Mutational series of an antibody Fv against Rathayibacter excisionase

The target is an excisionase from Rathayibacter, possibly a single domain of the protein. The site spans several strands, adjoining loops and a helix, and mixes hydrophobic with charged side chains.

Target sequence: MSHHWTPLSMVSRSVVSHEWRMADKREDLGWIRLVQYQGRPTYVCVTRGEWVVGGGDTLRDAAEAFLAWKRRQT

Starting Fv: VH: QVQLVQSGAEVKKPGSSVKVSCKASGYTFHGQAISWVRQAPGQGLEWIGGIDAVDGWTNYNAKFQGRVTITVDKSTTTAYMELSSLRSEDTAVYFCARRPIITYTKGKMVWGQGTTVTVSS VL: DIQMTQSPSSLSASVGDRVTITCKASQSFLFLLAWYQQKPGKAPKFLIYAFYPLNSGVPDRFSGSGSGTDFTLTISSLQPEDFATYFCQQLMFDGSTFGQGTKLEIK

Predicted starting complex, target first:
């Protein structure tokens, strides 16, 4: 699964600082978003319907979690 | 302003099925996750399952796996929950809820008014 | 599945009291936790996300916090309209479970 990265604007009251598209030419799973959780950065996997399905401490861990979730759906 | 309007009360016999509808109004039904929750008389809240309305991904509480089906009809902006093989302990108020938008907007959950399902012989 | 254990199951307090309700997860998860208020015969009312500040329409006396697997809802100065049952819910796709509830009675 490849990533397409598009930086988001910083939002002073938002918990999201960055977003990556989790997609390739066959499928679009949604996004990985970098959020602040209890003062700590956390990567969360979000489907196109805005459902959280995984996450991790690094972008790689989150991407792997997203793919693991996807495999459980087939 | 977003509202979720559920179908009316149902009285069912054990072994039958019930299908509760949840119509979204006041907005376009794109990009939402819908959850179903029930509350038996005098009891707490129990999550049944949910659906990603964009791609149709579902997840069910293991307690209900095999008896529940959650679907969405995008053309009518309506979610459905069907529970089969009903038992008396399925007597409850059933709620649909729009799950909060977690990262870009206010994390506001919207609840339907509830649908009472009574299972009795 | 992540189980949510809520405590106490009930409590009584006076107007003006500070009240704390706790919710404990059976394991660590991504902290998408919500708090709800429910009055008899009504659908639950959303109060707090752990990630987000309180929405408009929720009084400032309600606050949430969390550390590890332990989460709290605090009402800093209890009001008569706060009589209700309170629930926590974890919002992960793989197990969107609720705590058992805390019934708050006002003396």
């Amino acid at each position: 699964m490849s990533h397409h990265w598009t930086p988001l604007s910083m939002v002073s009251r938002s918990v999201v600082s960055h977003e990556w598209r989790m997609a390739d030419k066959r499928e679009d799973l949604g996004w990985i978003r970098l959020v602040q959780y209890q003062g700590r950065p956390t990567y969360v996997c979000v489907t196109r319907g805005e459902w959280v399905v995984g996450g991790g401490d690094t972008l790689r861990d989150a991407a792997e979690a997203f793919l693991a979730w996807k495999r459980r759906q087939t | 302003q977003v509202q979720l309007v559920q179908s009316g009360a149902e009285v069912k016999k054990p072994g039958s099925s019930v299908k509760v509808s949840c119509k979204a109004s006041g907005y376009t039904f794109h990009g939402q996750a819908i959850s179903w929750v029930r509350q038996a008389p005098g009891q707490g809240l129990e999550w049944i399952g949910g659906i990603d309305a964009v791609d149709g991904w579902t997840n069910y509480n293991a307690k209900f796996q095999g008896r529940v089906t959650i679907t969405v009809d995008k053309s009518t902006t309506t979610a459905y929950m069907e529970l089969s093989s009903l038992r008396s302990e399925d007597t409850a108020v059933y709620f649909c809820a729009r799950r909060p938008i977690i990262t870009y907007t206010k994390g506001k959950m919207v609840w339907g008014q509830g649908t009472t399902v009574t299972v009795s012989s | 599945d992540i189980q949510m254990t809520q405590s106490p199951s009930s409590l009584s307090a006076s107007v003006g009291d500070r009240v704390t309700i706790t919710c404990k997860a059976s394991q660590s998860f991504l902290f998408l936790l919500a708090w709800y208020q429910q009055k008899p015969g009504k659908a639950p009312k959303f109060l707090i996300y752990a990630f987000y500040p309180l929405n408009s329409g929720v009084p400032d006396r309600f606050s949430g916090s969390g550390s590890g697997t332990d989460f709290t809802l605090t009402i800093s100065s209890l009001q008569p309209e706060d009589f209700a049952t309170y629930f926590c819910q974890q919002l992960m796709f793989d197990g969107s479970t609720f705590g058992q509830g805390t019934k708050l009675e006002i003396k």

All structures and binding effects described here are computed, not measured. The prefixes H: and L: mark the binder's heavy and light chains, and unprefixed residues belong to the target. Numbering is sequential along each chain and follows no antibody scheme. Each mutant is built on and compared with the current lead, initially the starting Fv.

(1) The mutant H:p.Ala33Val with H:p.Trp57Thr is predicted to bind worse. In the current lead, H:Ala33 (CDR-H1) forms a backbone hydrogen bond with Gly49 and rests against Trp51, while H:Trp57 (CDR-H2) covers the helix residues Trp69, Lys70 and Gln73. The mutant cannot be placed reliably, so crowding by valine and lost aromatic packing are only possible explanations.

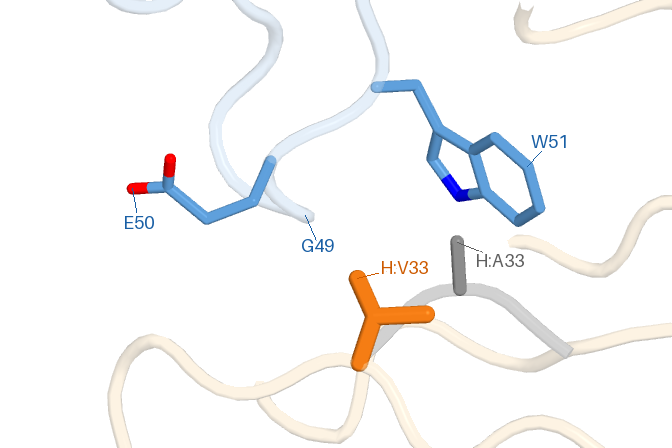
H:p.Ala33Val beside Gly49, Glu50 and Trp51, with the old side chain gray, the new one orange and target residues blue. Throughout, dashed lines are the polar contacts of just the one model drawn; the text counts only contacts that most of the models share.

(2) Combining H:p.Ile102Gly and L:p.Leu30Phe is expected to hurt. H:Ile102 (CDR-H3) contacts Val52, and L:Leu30 (CDR-L1) lies against Val44, Gly54 and Gly55. The new geometry is uncertain, but glycine removes a hydrophobic side chain, and phenylalanine may fit poorly so near the target backbone.

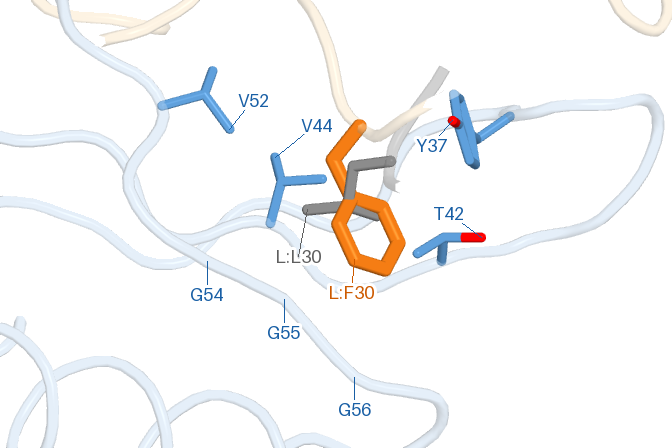
L:p.Leu30Phe near Val44, Gly54 and Gly55.

(3) H:p.Tyr104Arg with L:p.Phe93Gly is predicted to leave binding about unchanged, and the current lead stays. H:Tyr104 (CDR-H3) contacts Val16, Glu19 and Arg33; arginine instead forms a salt bridge with Glu19 but brings its positive charge close to Arg33. Replacing L:Phe93 (CDR-L3) removes packing against Trp51, Val53 and Trp69, although the backbone hydrogen bond with Val52 survives. L:Phe31 gains a backbone hydrogen bond to Tyr37. The gains and losses may cancel.

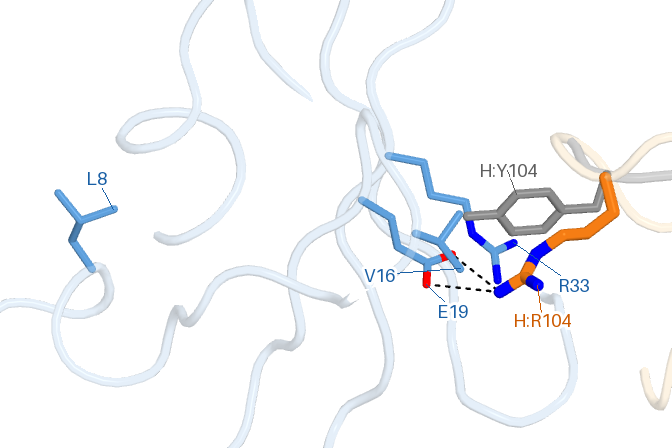
H:p.Tyr104Arg among Val16, Glu19 and Arg33.

(4) The pair H:p.Asp52Ile and H:p.Trp57Thr is computed to be unfavorable. H:Asp52 (CDR-H2) hydrogen-bonds to Thr47 and the Gly49 backbone, which an isoleucine side chain cannot do, and threonine offers the helix much less surface than tryptophan. Either loss could matter, though no dependable model of this complex emerges.

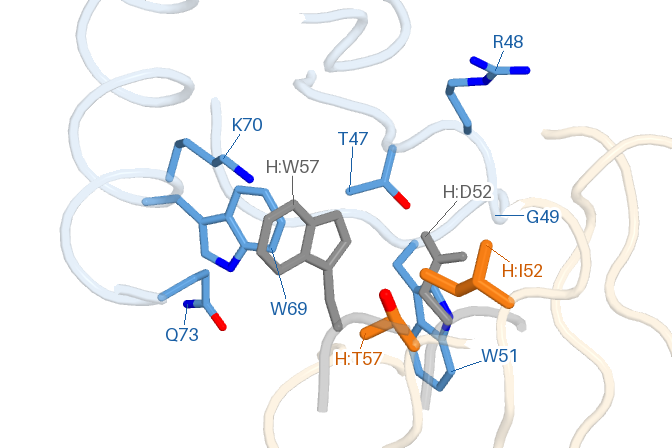
H:p.Asp52Ile and H:p.Trp57Thr with Thr47, Gly49, Trp69 and Lys70.

(5) With H:p.Trp57Pro and H:p.Tyr104Asn, the Fv is predicted to bind worse. Two aromatic side chains are removed, one from the helix and one from the patch around Val16 and Arg33. The replacements' contacts are unresolved; reduced packing is a plausible cause, and proline might also distort CDR-H2.

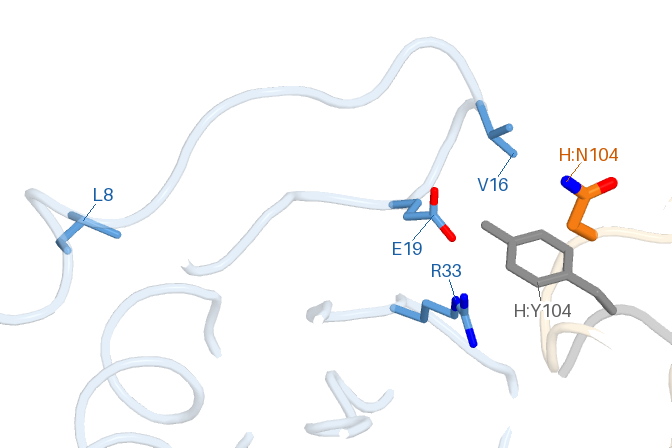
H:p.Tyr104Asn near Val16, Glu19 and Arg33.

(6) Introducing H:p.Ala33Leu and H:p.Val54Gln is expected to hurt. Both original residues meet the same target loop, H:Ala33 at Gly49 and Trp51, and H:Val54 (CDR-H2) at Arg48 and Gly49. Longer side chains may be hard to accommodate there, but the mutant's placement is too uncertain to tell.

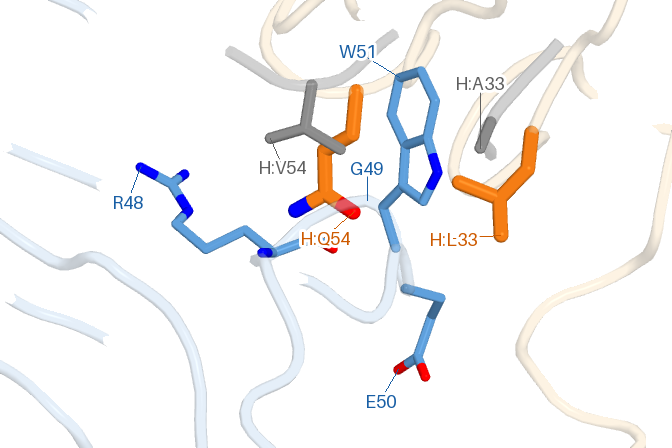
H:p.Ala33Leu and H:p.Val54Gln, laid onto the current lead's pose, beside Arg48, Gly49 and Trp51.

(7) The mutant H:p.Ile34Leu with L:p.Tyr52Pro is predicted to bind better and becomes the current lead. Neither H:Ile34 (CDR-H1) nor L:Tyr52 (CDR-L2) contacts the target consistently. Afterwards, leucine only grazes Trp51 and proline still has no stable contact, while H:Ile51 gains a backbone hydrogen bond to Trp51. Direct contacts explain little, which suggests an effect on loop conformation.

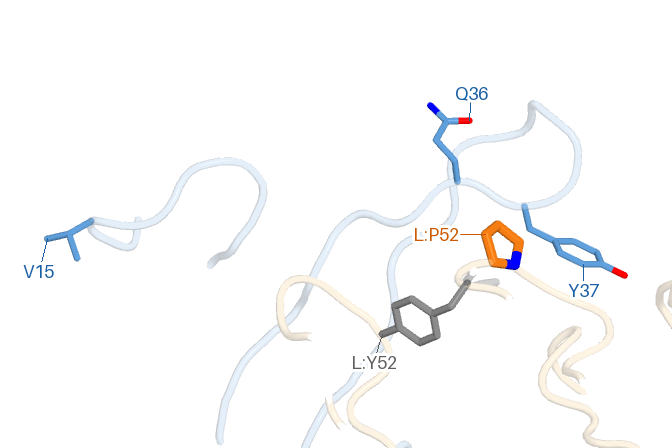
L:p.Tyr52Pro shown with Val15, Gln36 and Tyr37.

(8) H:p.Asp52Ile together with H:p.Thr103Leu is computed to be strongly unfavorable. H:Thr103 (CDR-H3) hydrogen-bonds to Arg33 and sits against both it and Val35, while H:Asp52 bonds to Thr47 and Gly49. No trustworthy arrangement is obtained, but neither new side chain can form hydrogen bonds, which probably contributes.

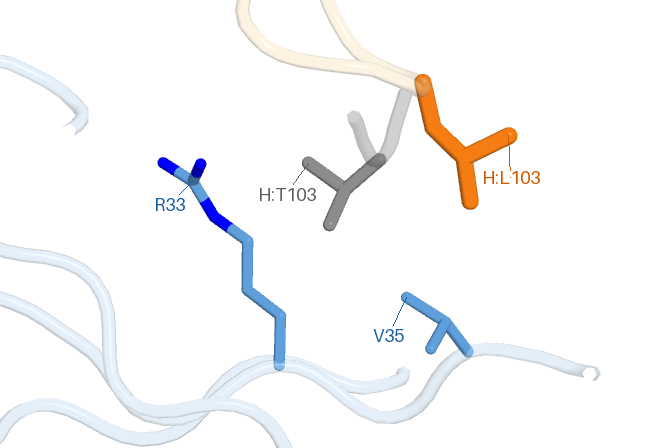
H:p.Thr103Leu, superposed on the current lead's pose, with Arg33 and Val35.

(9) An Fv carrying H:p.Trp57Thr and L:p.Phe51Gly is predicted to bind far worse. In the current lead, H:Trp57 lies on Trp69 and Lys70, and L:Phe51 (CDR-L2) on Tyr37. How the mutant would sit is unclear; removing a ring from each chain presumably weakens two separate patches.

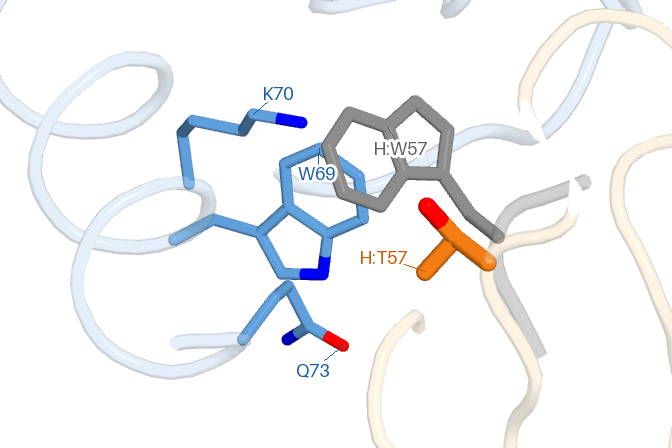
H:p.Trp57Thr facing Trp69, Lys70 and Gln73.

(10) The mutations H:p.Ile101Ser and L:p.Phe51Leu are expected to help, and both are carried forward. H:Ile101 (CDR-H3) merely rests against Glu50, whereas serine hydrogen-bonds to it, plausibly a better match for a carboxylate. L:Leu51 contacts Gln38, where phenylalanine contacted Tyr37. The two contributions cannot be separated.

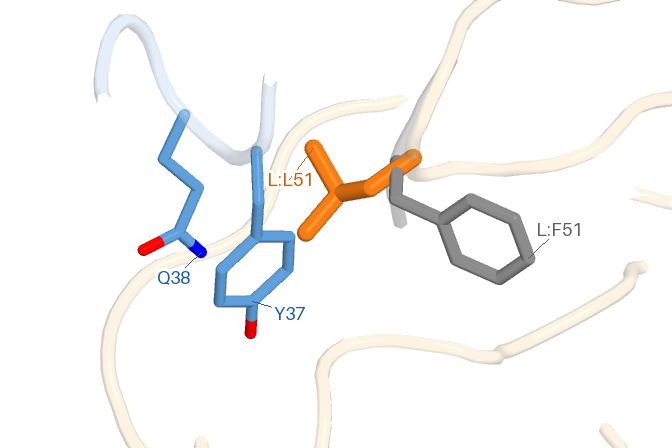
L:p.Phe51Leu beside Tyr37 and Gln38.

(11) L:p.Leu51Ile with L:p.Phe93Met is computed to be unfavorable. Isoleucine shifts the CDR-L2 contact from Gln38 to Tyr37. Methionine keeps the contacts with Trp51 and Val53 and the backbone bond with Val52, but loses Trp69. That loss may contribute, although mutant 3 gives up the same contact without a net penalty.

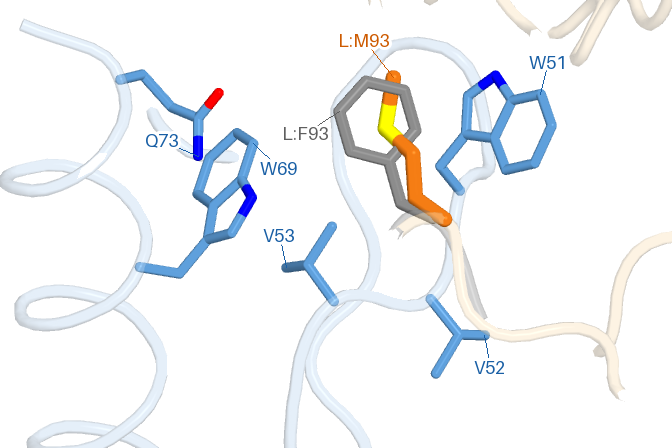
L:p.Phe93Met among Trp51, Val52, Val53 and Trp69.

(12) Making both H:p.Leu34Phe and H:p.Ile51Phe is expected to hurt greatly. H:Leu34 only brushes Trp51, and H:Ile51 (CDR-H2) bonds to it through the backbone. With no reliable structure for the mutant, one possibility is that two added rings disturb the packing that supports the heavy-chain loops.

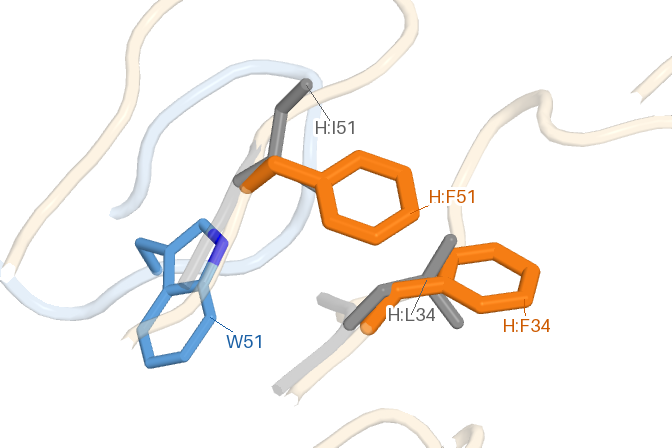
H:p.Leu34Phe and H:p.Ile51Phe with Trp51.

(13) The combination of H:p.Ala33Pro and L:p.Ser96Asn is computed to be favorable and becomes the current lead. Proline, which lacks an amide hydrogen, gives up alanine's backbone bond with Gly49 but packs against Glu50 as well as Trp51. L:Asn96 (CDR-L3), like the serine before it, has only marginal contact with Trp51, and L:Asp94 gains a hydrogen bond to Trp69. The new contacts, perhaps with a stiffer CDR-H1, may outweigh the lost bond.

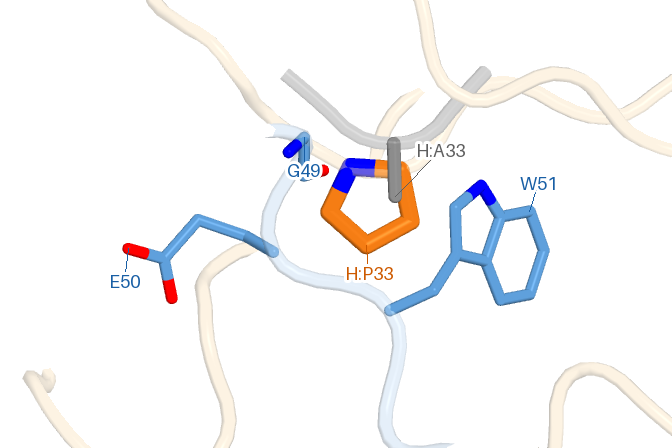
H:p.Ala33Pro beside Gly49, Glu50 and Trp51.

(14) The mutant H:p.Pro33Thr with H:p.Thr103Leu is predicted to bind far worse. H:Thr33 restores the backbone bond with Gly49 and adds another hydrogen bond there, but loses proline's contact with Glu50. H:Leu103 still touches Arg33 without bonding to it, and no longer meets Val35. Elsewhere, H:Asn59 gains contact with Trp51, while the bonds from H:Ile51 to Trp51 and from L:Asp94 to Trp69 disappear. Together with mutant 8, this implicates H:p.Thr103Leu without isolating it.

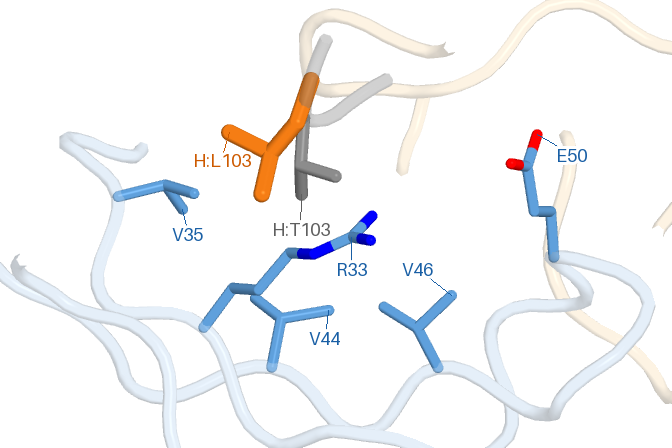
H:p.Thr103Leu near Arg33, Val35 and Glu50.

(15) L:p.Leu51Ser plus L:p.Met92Trp is expected to hurt substantially. L:Leu51 lies against Tyr37 in the current lead, and serine scarcely reaches it. L:Met92 (CDR-L3) contacts Val52 and Val53, whereas tryptophan meets Val52 and Gly54. L:Phe93 loses its backbone bond with Val52, and both it and L:Asp94 lose Trp69, suggesting that the larger ring displaces CDR-L3. New contacts from H:Asp52 to Trp51 and from H:Ile102 to Val52 apparently do not compensate.

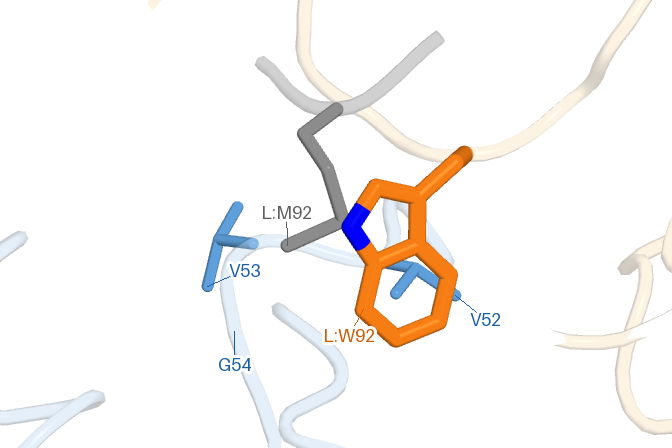
L:p.Met92Trp beside Val52, Val53 and Gly54.

The best design overall is mutant 13, which carries H:p.Ala33Pro, H:p.Ile34Leu, H:p.Ile101Ser, L:p.Phe51Leu, L:p.Tyr52Pro and L:p.Ser96Asn. It is predicted to bind far better than the starting Fv, and its interface is modelled with moderate confidence.

Final Fv: VH: QVQLVQSGAEVKKPGSSVKVSCKASGYTFHGQPLSWVRQAPGQGLEWIGGIDAVDGWTNYNAKFQGRVTITVDKSTTTAYMELSSLRSEDTAVYFCARRPSITYTKGKMVWGQGTTVTVSS VL: DIQMTQSPSSLSASVGDRVTITCKASQSFLFLLAWYQQKPGKAPKFLIYALPPLNSGVPDRFSGSGSGTDFTLTISSLQPEDFATYFCQQLMFDGNTFGQGTKLEIK

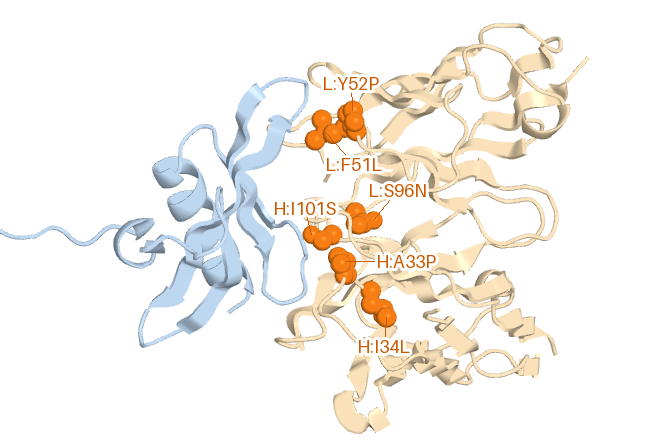
The final complex, with the target pale blue, the binder pale orange and side chains that differ from the start as orange spheres.

Because every mutant carries two mutations, preferences at single positions remain inferences. The predictions favor a close fit to the target segment from Thr47 to Val53: compact H:Pro33 and H:Val54 for packing, polar H:Asp52 and H:Ser101 for hydrogen bonds, and acidic H:Asp55 opposite Arg48. Hydrophobic L:Met92 and L:Phe93 complete this surface, although loss of the phenylalanine ring is tolerated in one pairing. At the helix, the favored design places aromatic H:Trp57 on Trp69 and Lys70, and acidic L:Asp94 by Arg72. Elsewhere it offers the small hydroxyl-bearing H:Thr103 to Arg33 and hydrophobic L:Leu51 to Tyr37, while H:Leu34 and L:Pro52 appear to help indirectly as a pair. The predictions disfavor hydrophobic replacements for H:Asp52 or H:Thr103, small residues in place of H:Trp57 or L:Leu51, and bulky rings in place of H:Leu34, H:Ile51, L:Leu30 or L:Met92.